# Reading a nanobody interface through its substitutions

A tryptophan, with its broad indole ring, stands out on a helix at the site considered here. It belongs to our target, UDP-4-amino-4,6-dideoxy-N-acetyl-beta-L-altrosamine N-acetyltransferase from Alteromonadaceae, and our binder is a nanobody. All structures and outcomes here are computational predictions, not experimental measurements.

Target sequence: MFEFKLMTADDLPQVLKWRTSKVVTQFMFTDIEADLHAQQQWFKRTKQDTSCCYWLIYYQEKAIGVLSINDIDVNHQSCSWGFYIGDENVRNLGGLIPPYFYNFVFSQTIIETITAEVMEHNQQVKKLHKLHGYQFIETLSQHVCKVEHYFDVDVFKLTKTAWLTKKRFAKFEASFERDVKLNVVLNTEIEKST

Starting nanobody: EVQLQASGGGLVQAGGSLRLSCAASRSSSFFFNAGWYRQAPGKQRELVASITGSGSAHYPDSVKGRFAISRDNAENTVYLQMNSLKPEDTAVYYCNTYDFFDRLFWGQGTQVTVSS

The two are predicted to dock like this:
Amino acid sequence: MFEFKLMTADDLPQVLKWRTSKVVTQFMFTDIEADLHAQQQWFKRTKQDTSCCYWLIYYQEKAIGVLSINDIDVNHQSCSWGFYIGDENVRNLGGLIPPYFYNFVFSQTIIETITAEVMEHNQQVKKLHKLHGYQFIETLSQHVCKVEHYFDVDVFKLTKTAWLTKKRFAKFEASFERDVKLNVVLNTEIEKST
Amino acid sequence: EVQLQASGGGLVQAGGSLRLSCAASRSSSFFFNAGWYRQAPGKQRELVASITGSGSAHYPDSVKGRFAISRDNAENTVYLQMNSLKPEDTAVYYCNTYDFFDRLFWGQGTQVTVSS
């Protein structure tokens, strides 16, 4: 039982605690400072930005992580996205999250293509992307530097057509809370109704 | 996809100064961490400055005291002030940034040439 509720300013202390924990940062390209003021400034910018949106992932009425849609491009009908599970007691639920997001995006928005970037050594995510129908596009050699080591990053794309052939995931449906701004950007299907 | 535009390069005499800027092509981008890198012909790309979301900066010894990174989060822009330039600073300069989920964006390079 998952729900995706819009991130609010009151969530930021918890979000910062997750984002700076080793549970989360071990799979990230960068670490960030534990600075609530900087995160509050970031959040204000995101609220004004129509190309992104941030949700808290709720499982059984408990917040367990963060999910976002990014780089919304209405002309190309494309976006990127990401998520993490901050609650280490339910980290094993991470594999269940993507189908809920893909069903939301491809069934309730104008988006036709999702792009994802994966650090080269993250074999578990690559396996899930293959299962979900992502197509490998390219490798970006030595794309990031972490702890003075350079890493390759693999780029994947998932199309609406490829996703909809995966009938076993059709029942992964959950509510994604949306504000007026996000509805305008993502929901042109209302204007196509006759 | 967010693209970064690096600018402000050019030809300058040794001892001179240049200010590079790097602006995101979309307002959706935000900078937790950002950096400037350079690559001379035949060499690997190397970090020359980095800055955190709170404004803390870091420099390698080769440029420390001569280069200064700064950011303007309202304009989604990162700057590199380069002073006391040397011929060995000649390179293509690239900027990068990361978003909240550590998604990485690179700018197109800007050429800096320092004549003796």
């Amino acid at each position: 039982m998952f729900e995706f509720k819009l991130m609010t300013a009151d969530d930021l202390p918890q979000v910062l605690k997750w984002r700076t924990s080793k549970v989360v940062t071990q799979f990230m390209f960068t670490d960030i400072e534990a600075d609530l003021h900087a995160q509050q400034q970031w959040f204000k910018r995101t609220k004004q930005d129509t190309s992104c949106c941030y949700w808290l992932i709720y499982y059984q009425e408990k917040a367990i992580g963060v999910l976002s849609i990014n780089d919304i491009d209405v002309n190309h009908q494309s976006c990127s996205w990401g998520f993490y599970i901050g609650d280490e007691n339910v980290r094993n639920l991470g594999g269940l999250i993507p189908p809920y997001f893909y069903n939301f995006v491809f069934s309730q928005t104008i988006i036709e293509t999702i792009t994802a970037e994966v650090m080269e050594h993250n074999q578990q995510v690559k396996k899930l992307h293959k299962l979900h129908g992502y197509q490998f596009i390219e490798t970006l050699s030595q794309h990031v530097c972490k702890v003075e080591h350079y890493f390759d990053v693999d780029v994947f794309k998932l199309t609406k057509t490829a996703w909809l052939t995966k009938k076993r995931f059709a029942k992964f449906e959950a509510s994604f809370e949306r504000d007026v701004k996000l509805n305008v950007v993502l929901n042109t299907e209302i204007e196509k109704s006759t | 996809e967010v693209q970064l535009q690096a600018s402000g390069g050019g030809l300058v005499q040794a001892g001179g100064s240049l200010r590079l800027s790097c602006a995101a092509s979309r307002s959706s981008s935000f900078f937790f961490n950002a950096g400037w890198y350079r690559q001379a012909p035949g060499k690997q790309r190397e970090l020359v400055a980095s800055i955190t979301g709170s404004g803390s900066a870091h420099y390698p010894d080769s440029v420390k005291g001569r280069f200064a990174i700064s950011r303007d989060n309202a304009e989604n822009t990162v700057y590199l002030q380069m002073n006391s330039l040397k011929p060995e600073d000649t390179a293509v300069y690239y900027c990068n940034t990361y978003d909240f989920f550590d998604r990485l964006f690179w700018g197109q390079g800007t050429q800096v040439t320092v004549s003796s």

Numbering runs sequentially along each chain, without an antibody scheme. Each variant is built on and compared with the reference, the best design so far. At first that is the starting nanobody, which has no reliably modelled pose.

## 1. Position 100

What happens when the binder's CDR3 changes from F to R at position 100?

Result: The modelled interaction gets weaker. A charge replaces an aromatic ring, but neither design docks convincingly, so contacts cannot tell us why.

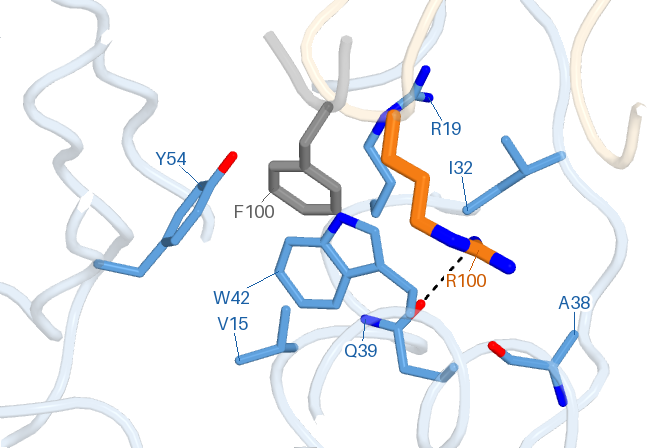
F to R at position 100 near target V15, R19 and W42, with the old side chain gray, the new one orange and target residues blue. Dashes in these pictures mark polar contacts in a single prediction; the text goes by what most predictions agree on, which may be fewer bonds.

## 2. Positions 100 and 103

How about F to K at position 100 with R to H at position 103?

Result: The calculation disfavors the pair. The pose remains uncertain, and the two effects cannot be separated.

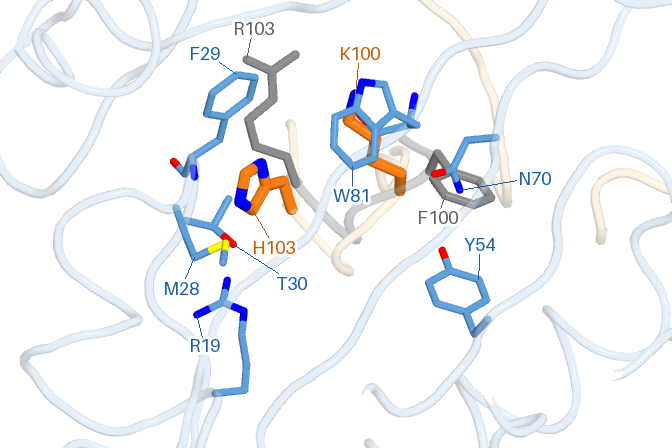
F to K at position 100 and R to H at position 103 near target R19, F29 and Y54, with the old binder laid onto the new pose.

## 3. Positions 101 and 102

What follows from F to N at position 101 and D to E at position 102?

Result: This variant is predicted to destabilize the complex. Again there is no dependable pose to interpret.

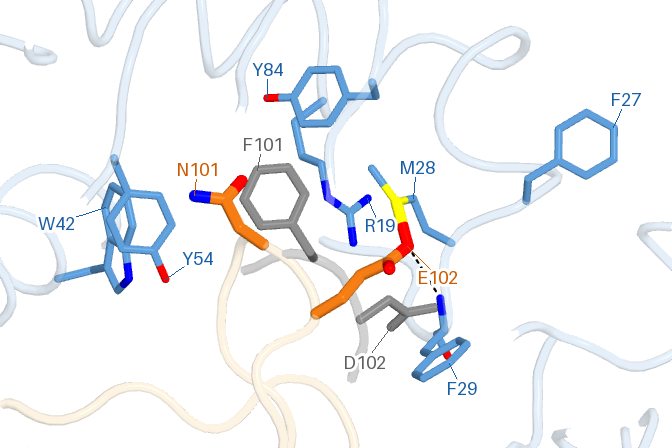
F to N at position 101 and D to E at position 102 near target R19, F29 and Y54.

## 4. Positions 101 and 102

And F to M at position 101 with D to N at position 102?

Result: The modelled interaction is essentially unchanged and the pose unresolved. The starting nanobody remains the reference.

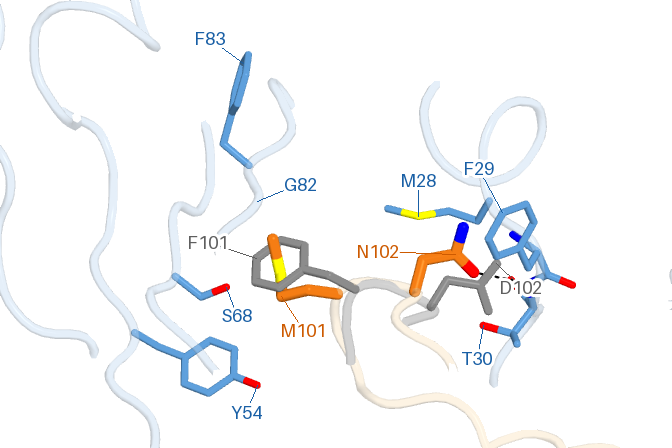
F to M at position 101 and D to N at position 102 near target M28, Y54 and S68.

## 5. Positions 29 and 101

What does S to D at position 29, in CDR1, do alongside F to N at position 101?

Result: The pair is predicted to stabilize the complex greatly and is carried forward. A definite pose emerges. Binder D29 forms a salt bridge with target R45, while binder N101 rests against target Y54 and hydrogen-bonds to S68. Neither substitution can claim the gain alone.

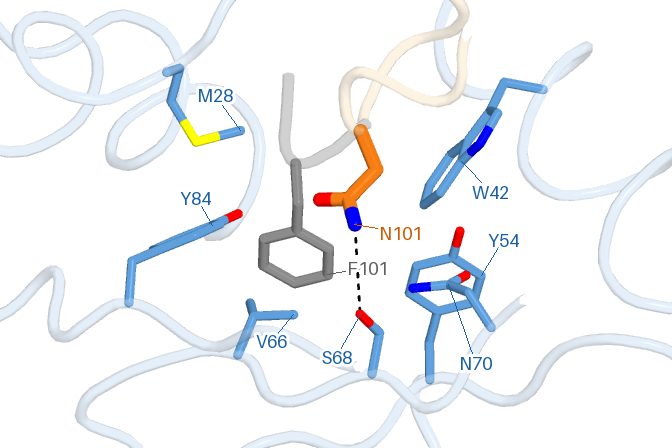
F to N at position 101 near target W42, Y54 and S68.

## 6. Position 104

What do you expect from L to K at position 104?

Result: The modelled interaction gets stronger, making this the reference. The leucine only grazes target H143, whereas the lysine hydrogen-bonds to it and forms a salt bridge with target E117. Its long, charged side chain apparently suits this polar patch. Binder framework residues Y37 and Q44 also gain hydrogen bonds to the backbone of target H143 and T139, respectively.

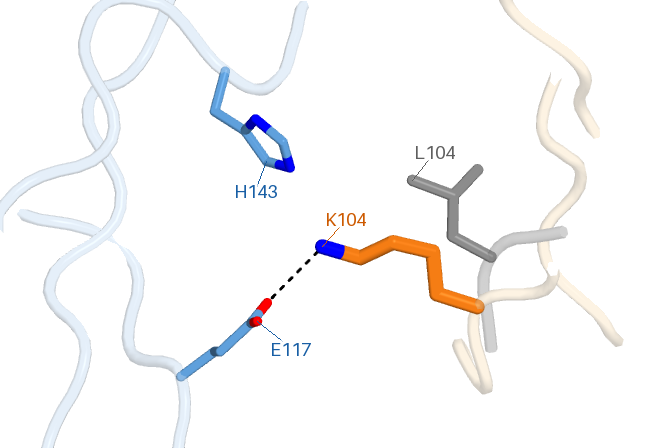
L to K at position 104 beside target E117 and H143.

## 7. Positions 58 and 101

How do H to Y at position 58, in CDR2, and N to F at position 101 fare?

Result: The calculation finds little difference, so the reference stays. Binder Y58 adds target V147 to the histidine's contacts with C145 and E148. Binder F101 gives up the hydrogen bond to target S68 but packs against W42, Y54, V66 and Y84. Packing may compensate for the lost bond.

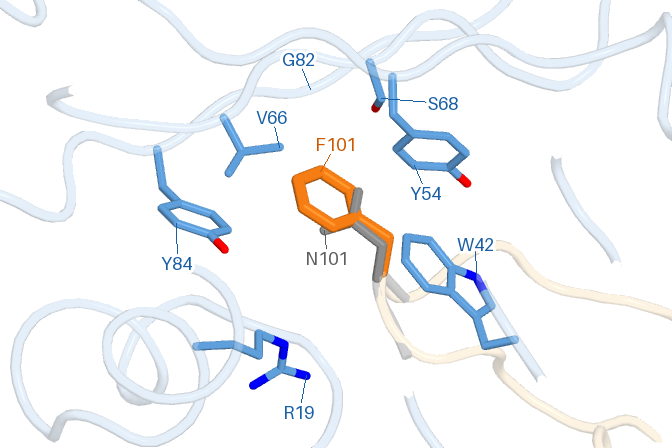
N to F at position 101 among target W42, Y54, V66, S68 and Y84.

## 8. Positions 103 and 104

What comes of R to K at position 103 with K to L at position 104?

Result: The calculation strongly disfavors them. Binder R103 makes salt bridges with target D49 and D71, hydrogen-bonds to S51 and packs against N70; lysine scarcely reaches this cluster. Arginine's broad guanidinium group probably serves several partners better. However, binder L104 also loses the links to target E117 and H143, so the blame may be shared.

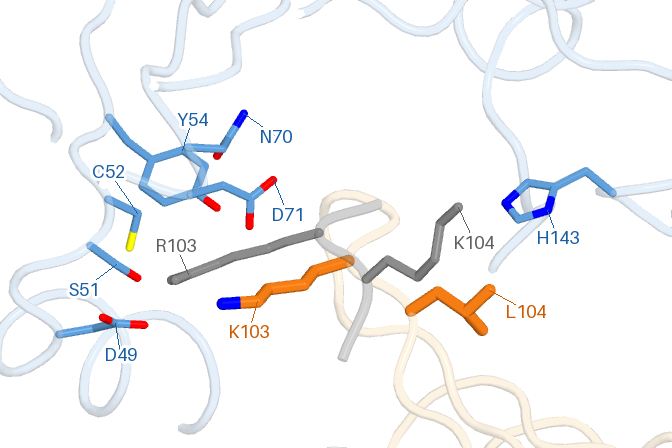
R to K at position 103 and K to L at position 104 near target D49, D71 and H143.

## 9. Positions 99 and 102

What about D to E at position 99 with D to N at position 102?

Result: The modelled interaction gets much weaker. Binder E99 keeps the salt bridge to target R45 but loses the hydrogen bond to W42. Binder N102, being neutral, gives up the aspartate's salt bridge to target R19, along with its hydrogen bonds to T30. Either loss could contribute.

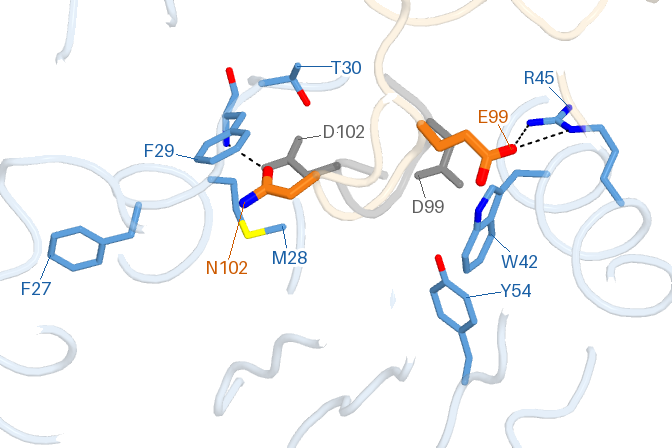
D to E at position 99 and D to N at position 102 near target F29, T30, W42 and R45.

## 10. Position 103

What is the effect of R to P at position 103?

Result: Proline is predicted to destabilize the complex severely, and no reliable pose survives. It cannot replace the salt bridges to target D49 and D71, and its ring may also distort CDR3.

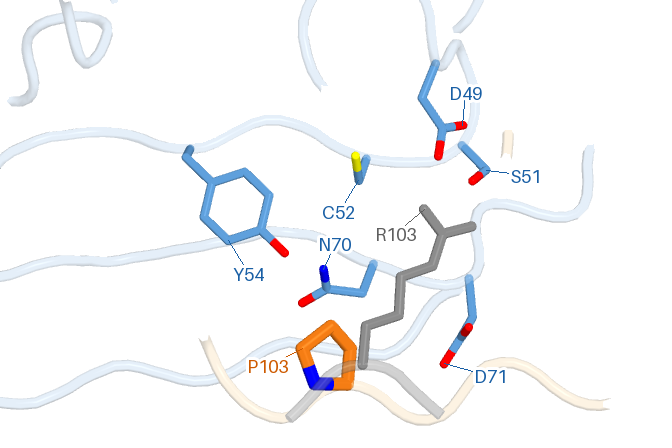
R to P at position 103 near target D49, S51 and D71.

## 11. Positions 29 and 104

Where do D to Y at position 29 and K to L at position 104 lead?

Result: This variant is heavily disfavored by the calculation, and the pose shifts. Binder D29 only brushes target R45 in the current reference, and the tyrosine merely skims D49, S51 and D71. Binder L104 packs against target H143 without the salt bridge to E117, and the hydrogen bonds from binder Y37 and Q44 disappear. Reversing variant 6 plausibly explains part of the loss.

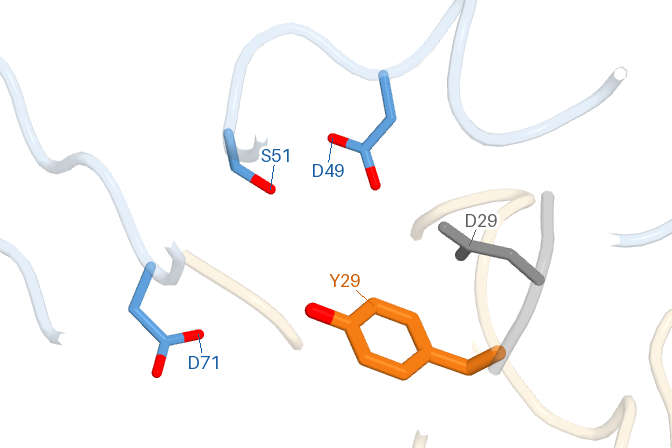
D to Y at position 29 near target D49, S51 and D71, with the old binder laid onto the new pose.

## 12. Positions 32 and 105

What happens with F to L at both position 32 and position 105?

Result: The modelled interaction weakens. Binder F32 lies against target I32, A38 and W42, while the smaller leucine hardly reaches I32. Position 105 loses only a glancing contact with target R45. Reduced packing at 32 seems the likelier cause, though it is not isolated.

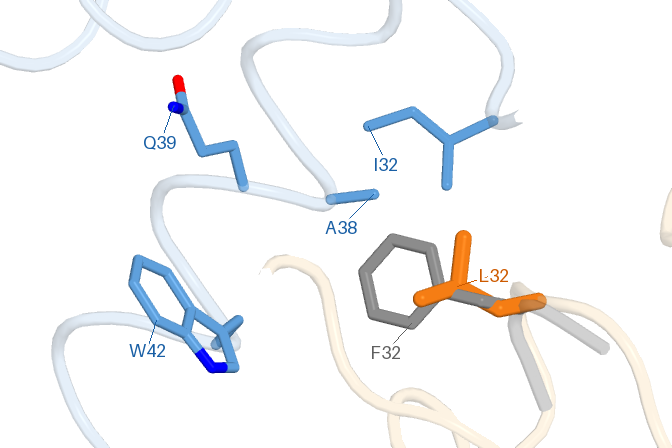
F to L at position 32 near target I32, A38 and W42.

## 13. Position 102

How does D to E at position 102 fare alone?

Result: A large destabilization is predicted. The salt bridge to target R19 survives, but the hydrogen bonds to T30 vanish, as does the one from binder F100's backbone to R19. With charge preserved, the extra methylene appears to spoil a close fit against this target loop.

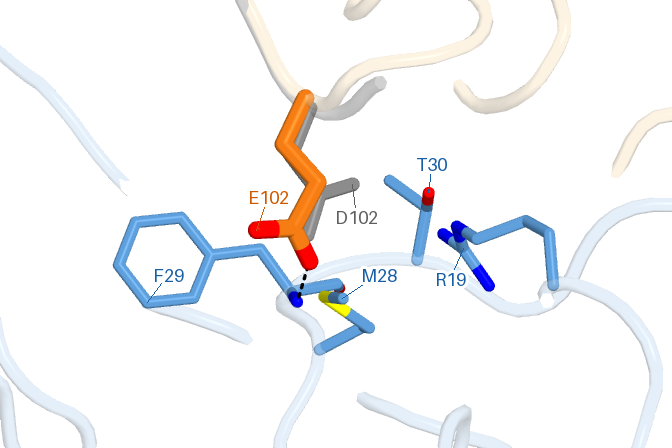
D to E at position 102 beside target R19, M28, F29 and T30.

## 14. Position 99

And D to E at position 99 alone?

Result: The modelled interaction stays about the same, and the reference is retained. Glutamate keeps the packing and hydrogen bond with target W42, although the R45 salt bridge and binder N101's bond to target S68 are lost. This tolerance suggests that variant 9 suffers mainly from its substitution at 102.

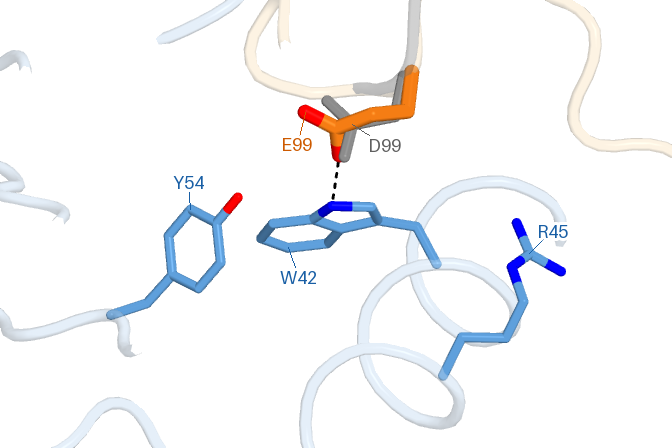
D to E at position 99 near target W42, R45 and Y54.

## 15. Positions 99 and 101

What do D to I at position 99 and N to F at position 101 produce?

Result: The calculation sharply disfavors the pair, and the pose becomes uncertain. Isoleucine can neither hydrogen-bond to target W42 nor pair with R45. Because binder F101 is tolerated in variant 7, suspicion falls on the isoleucine, without proof.

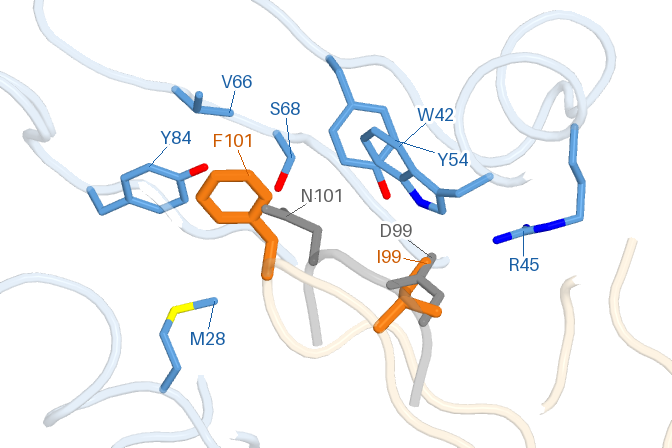
D to I at position 99 and N to F at position 101 near target W42, R45 and Y54, with the variant laid onto the earlier pose.

## 16. Positions 99 and 102

What if D to E is made at both position 99 and position 102?

Result: The modelled interaction becomes far weaker. Binder E99 loses its hydrogen bond to target W42, and binder E102 retains only packing against target M28. Variants 13 and 14 point to 102 as the main cause.

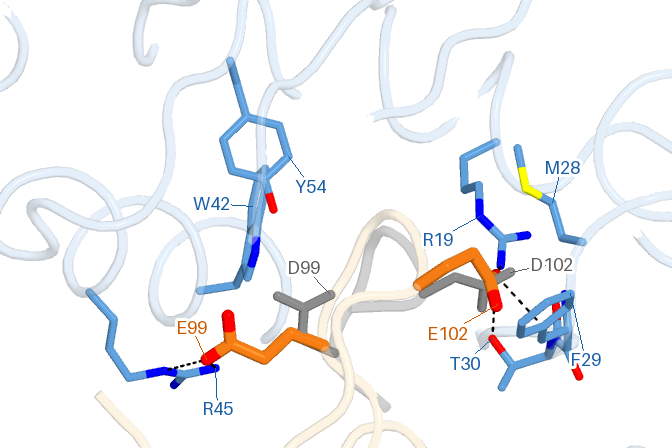
D to E at positions 99 and 102 near target R19, M28, T30 and W42.

## 17. Positions 31 and 32

What does F to Y do at both position 31 and position 32?

Result: The pair is favored by the calculation and is kept. Binder F31 has no lasting target contact, whereas Y31 packs against target H37 and A38. Binder Y32 loses target W42, keeps I32 and A38, and gains hydrogen bonds to the backbone of A38 and Q39. Tyrosine offers both a ring and a hydroxyl, which may suit this helix; either substitution could be responsible.

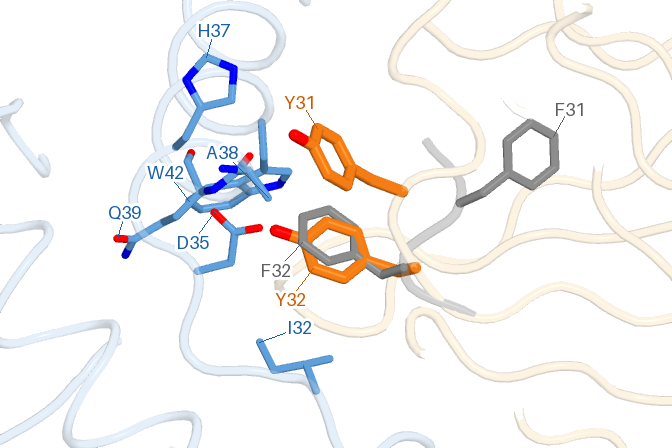
F to Y at positions 31 and 32 near target I32, H37, A38 and Q39.

## What this target asks of a binder

Variant 17 is the best design, with a confidently modelled interface and far stronger predicted binding than the start. It carries D29, Y31, Y32, N101 and K104.

Its sequence: EVQLQASGGGLVQAGGSLRLSCAASRSSDFYYNAGWYRQAPGKQRELVASITGSGSAHYPDSVKGRFAISRDNAENTVYLQMNSLKPEDTAVYYCNTYDFNDRKFWGQGTQVTVSS

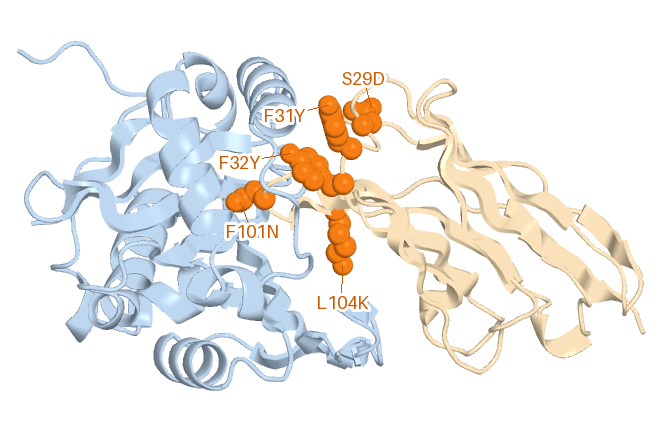
The final complex, with the target pale blue, the binder pale orange and side chains that differ from the start as orange spheres.

The predictions favor a CDR3 with precisely placed charges: a short aspartate at 102 for target R19 and T30, arginine at 103 for target D49 and D71, and lysine at 104 for target E117 and H143. Position 99 accepts either acidic residue beside target W42. Binder F100 packs among target V15, L16, I32 and W42, while 101 appears to accommodate asparagine or phenylalanine.

In CDR1, the calculation favors paired tyrosines against the helix around target A38. Binder D29 arrives with a large predicted gain, but its own role is unresolved. Binder framework residues Y37, Q44 and L47 extend the interface along target residues 139 to 150.

The predictions argue against lengthening 102, proline at 103, leucine at 104 and arginine at 100. Less certainly, since these come only in pairs, they discourage neutralizing 102, lysine at 103, isoleucine at 99 and losing the ring at 32.